The target is a bacterial isopentenyl-diphosphate Delta-isomerase.

Target sequence: MKTEFFPIVNEKGEIIGKESREKCHSGSFLLHPVVHLHVLNSNNEIYLQKRAKNKDVQPGKWDTSVGGHVDYGETIEEALKREAFEELGIQKFEPEFLYQYIYTSDVESELVYSYFTFYDGFISPSKDEISEGRFWKVEEIEQLMKKGIFTLNFEYEWKKWKEWNPNHK

Starting binder sequence: MSEEELKEIEKLARIAARLIAFFLQLGSLSGDEMLKKRKKKVIKKFGKKGFKAYLKELKKLAEKATDKKEKKAIEEFVKKLENA

Computed backbone of the complex, before any changes:
Amino acid sequence: MKTEFFPIVNEKGEIIGKESREKCHSGSFLLHPVVHLHVLNSNNEIYLQKRAKNKDVQPGKWDTSVGGHVDYGETIEEALKREAFEELGIQKFEPEFLYQYIYTSDVESELVYSYFTFYDGFISPSKDEISEGRFWKVEEIEQLMKKGIFTLNFEYEWKKWKEWNPNHK
Amino acid sequence: MSEEELKEIEKLARIAARLIAFFLQLGSLSGDEMLKKRKKKVIKKFGKKGFKAYLKELKKLAEKATDKKEKKAIEEFVKKLENA
Repeated sequence: MKTEFFPIVNEKGEIIGKESREKCHSGSFLLHPVVHLHVLNSNNEIYLQKRAKNKDVQPGKWDTSVGGHVDYGETIEEALKREAFEELGIQKFEPEFLYQYIYTSDVESELVYSYFTFYDGFISPSKDEISEGRFWKVEEIEQLMKKGIFTLNFEYEWKKWKEWNPNHK
Repeated sequence: MSEEELKEIEKLARIAARLIAFFLQLGSLSGDEMLKKRKKKVIKKFGKKGFKAYLKELKKLAEKATDKKEKKAIEEFVKKLENA
């Protein structure tokens, strides 16, 4: 069994420490980086993964195409490629960086690095983490928002996309 | 500019056009800050000459677009990049 360590970062993403996964998720709220990859196909549908029912957090809910923690010692891009492969079996893709933001839940604080990719190749979801995966149309997602179908972090980022406007606020 | 640089610029233009199409479905034209970052990235990597080529490729993609809303959105993106 391998102990996972995460970089602890300031709001700019500069590494200021190193801590175990357990400490980062046990109420410390130490800011640590994660990557999100939104996988779109040629029909502008977005791939979502359904979390396995045995997951500790938000089991059985539909989540971002790829999402995972950055391990201590790897770059953000290395983590993105590793997670895309581990979760969906995707090796060759061209990520497009969107933005970074801080997401704080009940249990942790994450510095999210968010990316898009357009991918029409084979997808093989990891059975250990993902019970189901498929492409969703925007209209389907819109109809099911705020109904307990999607993870809270996915709904947060979806709202961020819809409300992106310089005049907002 | 090298042939390889022009091919990469064409690829970046195609990616931008596809992002525009996706955000259009959300009722958003994508954030102005994200669009400004793409301008800076193209100029930093390929210079002003490459940026002009990038705009030219986007205009070609707008001409090829069969969806009228997508065509208009790409054209507006080009205008924003030229003015930013």

All structures and outcomes described here come from computation, so every comparison of binding is a prediction and none is a measurement.

The first step is I15T, in the binder's first helix. In silico, the variant's affinity is on par with that of the starting sequence, which remains the working design. I15 lies against the target's E96, whereas the smaller, more polar threonine rests on the target's F118. One contact replaces another, which suggests that this position does not depend on isoleucine's full hydrophobic bulk.

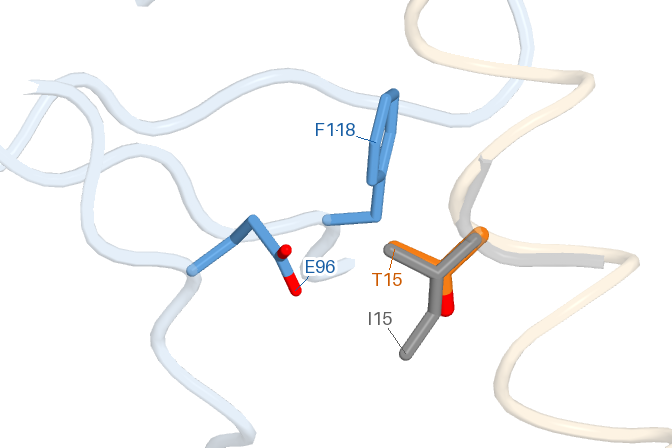
I15T beside the target's E96 and F118, with the old side chain in gray, the new one in orange and the target's residues in blue. Here and below, any dashes link polar atoms that lie close in one sampled model; the text follows the consensus of the predictions, so the two can differ.

Next comes F23L, two turns along the same helix. Judged against the working design, the variant's predicted hold on the target is looser, and it is set aside. F23 packs against the target's F116 and W161, while leucine only grazes W161. The binder's L19 and F22 also give up contacts with the target's F118 and F116, respectively. A broad ring probably spans this aromatic surface in a way that the shorter leucine cannot in this setting.

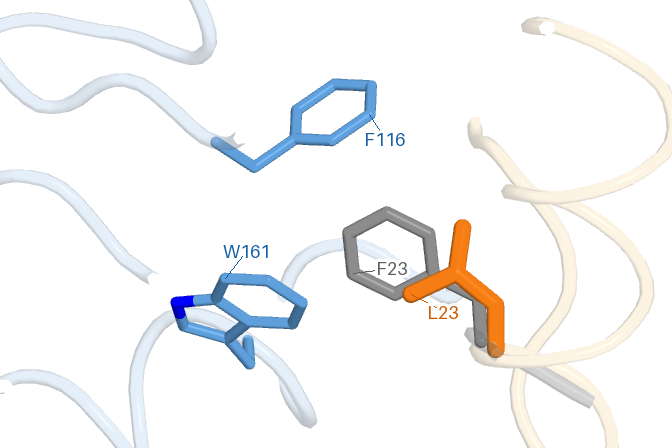
F23L with the target's F116 and W161.

Against the working design, L26F, near the end of the first helix, is predicted to leave binding essentially unchanged. L26 sits among the target's V138, W158 and W161. Phenylalanine keeps these partners, reaches the target's K162 and makes a backbone hydrogen bond to its N165, while the binder shifts its pose. The site seems to accept a larger hydrophobe without rewarding it, and leucine stays.

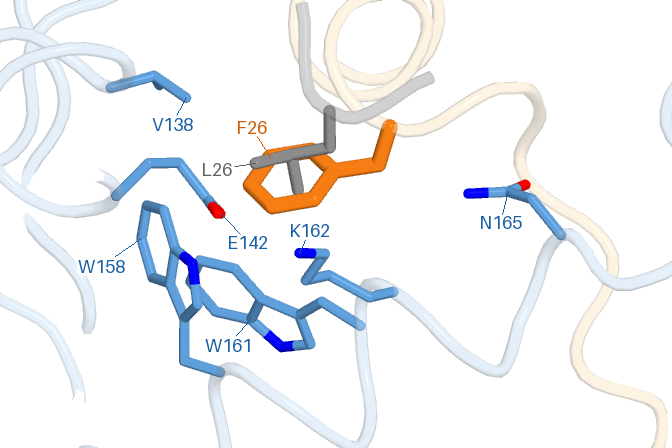
L26F among the target's V138, E142, W158, W161, K162 and N165.

The next step is S30P, in the loop after the first helix. In silico, affinity improves greatly over the working design. Serine scarcely reaches the target's W164, but proline packs against it and adds a backbone hydrogen bond to the target's N165. Proline offers a nonpolar ring to the indole and restricts its own backbone, so it may both fill a gap and hold the loop in a useful shape. The binder's Q25 loses a hydrogen bond to the target's N44 backbone, evidently an affordable loss. S30P becomes the working design.

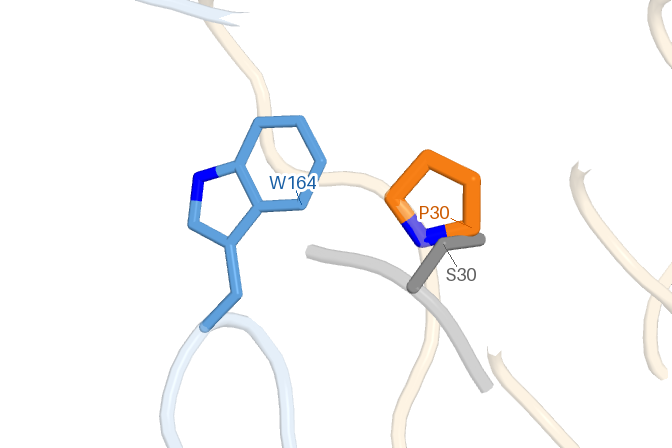
S30P next to the target's W164.

L26K puts a charge near the end of the first helix. Judged against the working design, its modelled hold on the target is far looser. Leucine here contacts the target's W158, W161 and K162. Lysine still lies along the tryptophans and even forms a salt bridge with the target's E142, but loses K162. Since phenylalanine was tolerated, the likely problem is the cost of bringing a charged group into a largely hydrophobic site, which the salt bridge does not repay. L26 is kept.

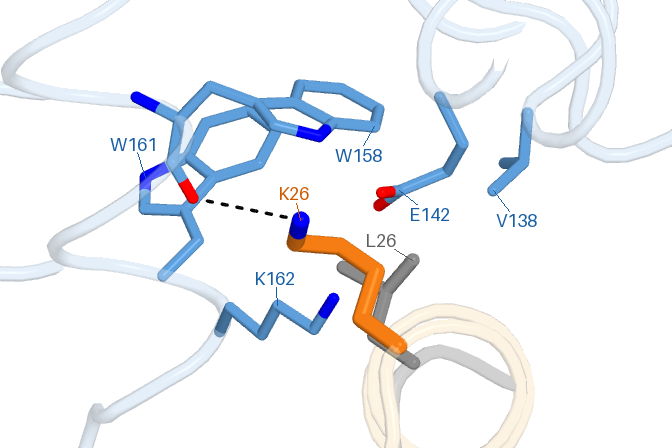
L26K among the target's V138, E142, W158, W161 and K162.

Against the working design, Q25A, one residue earlier in the helix, is predicted to give a poorer binder. Glutamine leans on the target's V138, and alanine makes no lasting contact at all. The binder's L26 picks up V138, but a backbone hydrogen bond from its G27 to the target's N167 disappears, as does the salt bridge between its K11 and the target's E94. Although polar, glutamine apparently supplies useful packing through its length, and it stays.

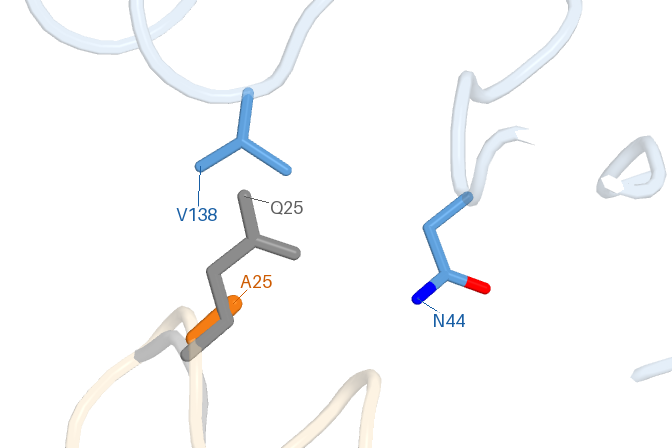
Q25A near the target's N44 and V138.

With S28H, in the binder's loop, affinity in silico falls far below that of the working design. S28 hydrogen bonds to the target's backbone at W161 and N165 and packs against its K162. Histidine retains only the bond to W161, and the pose shifts, with the binder's I15 and L19 both leaving the target's F118. A small hydroxyl can tuck close to a backbone where an imidazole probably has too little room. The substitution is dropped.

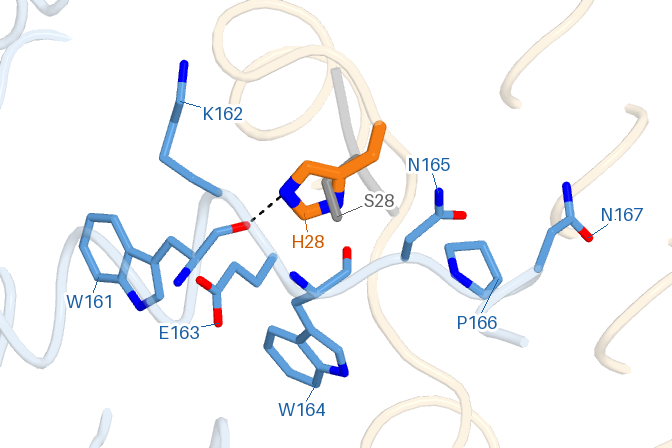
S28H beside the target's segment from W161 to N167.

F23L now returns, this time with P30 present. Judged against the working design, its predicted hold is neither firmer nor looser. F23 now contacts the target's F116, W161 and W164, and leucine keeps both tryptophans while the binder's I15 takes up F116. Earlier, leucine hardly reached W161, so the proline-containing loop may seat this end of the helix well enough for a smaller side chain to serve. The cost of a substitution can depend on its background. With nothing gained, F23 remains.

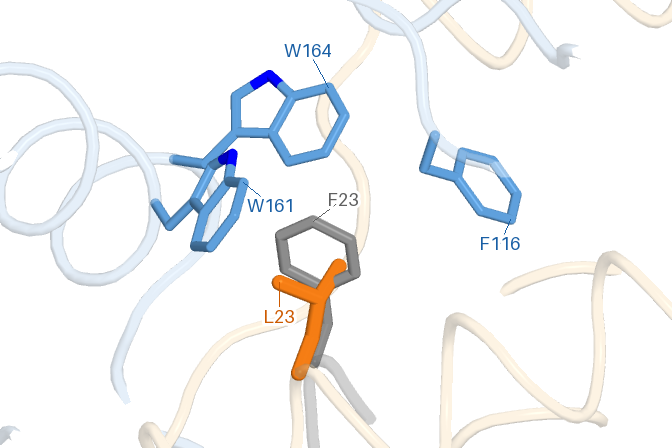
F23L with the target's F116, W161 and W164.

The following step combines M34F/K80R, in the second and fourth helices. Against the working design, the pair is predicted to make a better binder, and both substitutions are carried forward. M34 contacts the target's E96, L98 and W164, and phenylalanine keeps L98 and W164, plausible partners for a rigid, nonpolar ring. At binder position 80, lysine and arginine alike only brush the target's N165. Elsewhere, the binder's Q25 regains its bond to the target's N44 backbone, and F22 trades the target's I46 for V138 and W158. Position 34 is the more direct part of the interface, but neither substitution is tested alone, so the credit belongs to the pair.

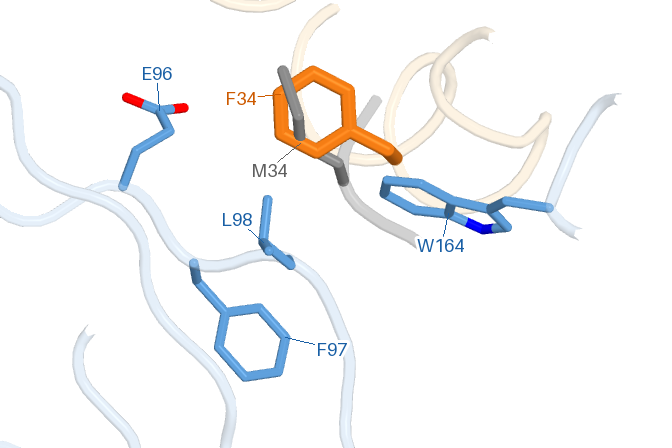
M34F with the target's E96, F97, L98 and W164.

F34Y adds a hydroxyl to that ring in the second helix. In silico, affinity is level with the working design. Like phenylalanine, tyrosine packs against the target's L98 and W164, and it also contacts and hydrogen bonds to the target's E96. The new bond may do little more than replace those both groups would make with water. F34 is retained.

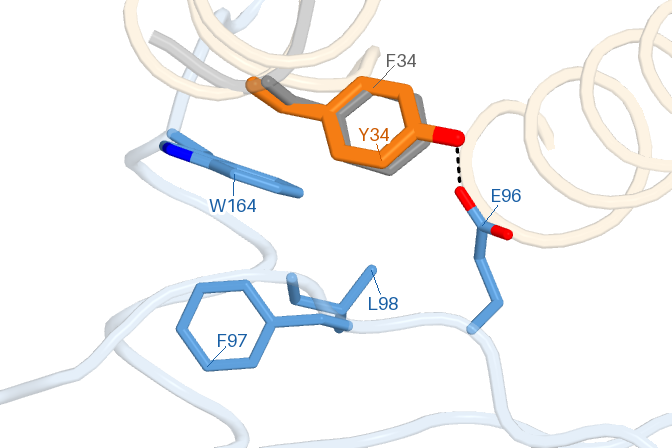
F34Y with the target's E96, F97, L98 and W164.

F34L removes the ring instead. Judged against the working design, the variant's computed hold is looser, and it is not adopted. Leucine touches the same target residues, L98 and W164, so the identity of its partners does not explain the decline. Elsewhere, the binder's Q25 loses its bond to the target's N44, and L26 loses the target's K162. Taken with the tyrosine result, this suggests that a broad aromatic face supports the interface better than a smaller, branched side chain.

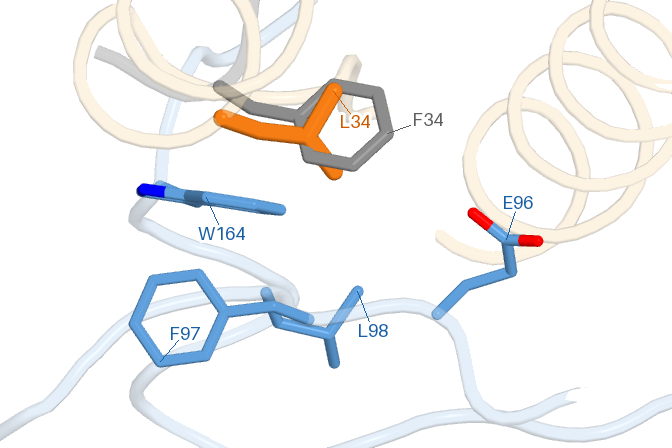
F34L with the target's E96, F97, L98 and W164.

Against the working design, I15V, back in the first helix, is predicted to make no real difference. Isoleucine contacts the target's E96, and valine keeps that contact and adds the target's F118. As with threonine, a smaller beta-branched residue serves about equally well, so this position appears permissive. I15 stays.

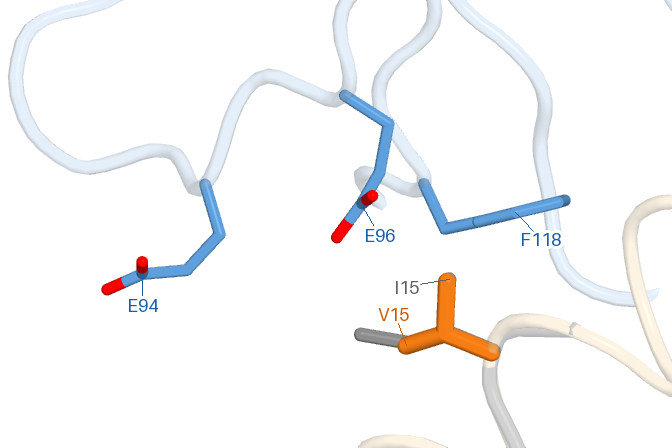
I15V near the target's E94, E96 and F118.

For A21N, also in the first helix, affinity in silico is again comparable to the working design. Alanine and asparagine both merely skim the target's N44, and the new amide finds no hydrogen bond there. The neighbouring binder residue F22 loses its contact with N44 at no apparent cost. Position 21 seems peripheral, and alanine is kept.

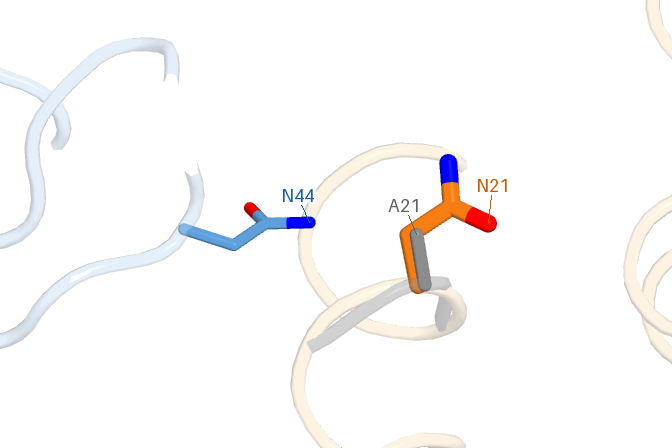
A21N next to the target's N44.

S28D places an acid in the binder's loop. Judged against the working design, its predicted hold is much looser, and it is discarded. Aspartate rests against the target's N165 and H168 but makes neither of serine's hydrogen bonds to the target's W161 and N165 backbone. The binder's G27 and L29 also lose their backbone bonds to the target's N167 and N165, respectively. Serine probably donates to backbone carbonyls, which a carboxylate cannot do and would repel. Together with histidine, this points to a need for both small size and a hydrogen bond donor.

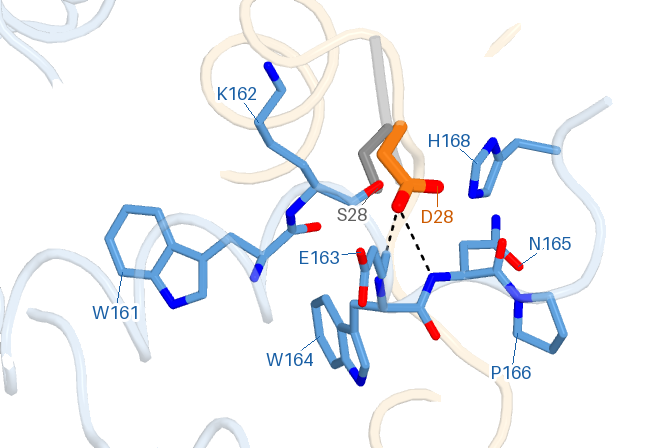
S28D beside the target's residues W161 to P166 and H168.

Against the working design, K37H, in the second helix, is predicted to yield a better binder, and it is carried forward. Lysine and histidine both pack against the target's F97. Other contacts change more: the binder's R18 gains a hydrogen bond to the target's S42, F22 recovers the target's I46, and E33 meets the target's Y99, while the binder's G27 and K69 lose hydrogen bonds. A compact ring may suit F97 better than a flexible, charged chain, though the contacts do not settle the cause.

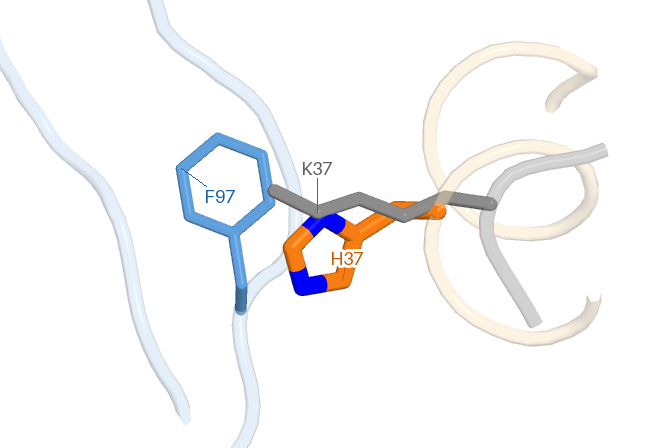
K37H against the target's F97.

With K69A, in the fourth helix, affinity in silico matches that of the working design. The binder's K69 lies against K169, the target's C-terminal residue, and alanine has no persistent partner. This contact between two flexible lysines appears to contribute little, and the substitution is not taken up.

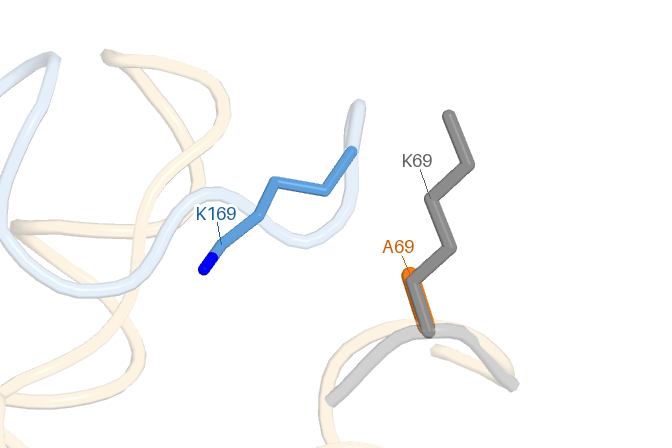
K69A near the target's K169.

The best design overall carries S30P/M34F/K37H/K80R. It is predicted to bind far better than the starting sequence, and its interface is modelled with confidence.

Final binder sequence: MSEEELKEIEKLARIAARLIAFFLQLGSLPGDEFLKHRKKKVIKKFGKKGFKAYLKELKKLAEKATDKKEKKAIEEFVKRLENA

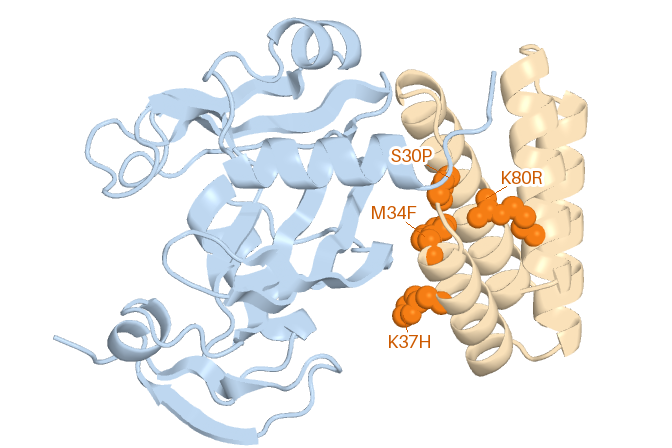
The whole final complex, with the target in pale blue, the binder in pale orange and the side chains that differ from the start as orange spheres.

For this target, the predictions favor hydrophobic packing around W158, W161 and W164, joined to a closely fitted loop. On the binder's first helix, F22 is extensively engaged, though never varied. Position 26 suits leucine or phenylalanine, position 25 does better with glutamine than alanine, and phenylalanine is the safer choice at 23, with leucine tolerated in the P30 background. In the loop, the models favor serine at 28 to bond with the target's backbone and proline at 30 against the target's W164. On the second helix, they favor an aromatic ring at 34, over the target's L98 and W164, and histidine at 37, beside its F97. The binder's K11, R38 and K41 form salt bridges with the target's E94 and E96, but their value is untested, while binder positions 15, 21 and 69 tolerate the changes tried. The predictions argue most strongly against lysine at 26 and a bulky or acidic residue at 28, and also against trimming 25 or 34. An added salt bridge or hydrogen bond does not by itself improve predicted binding here.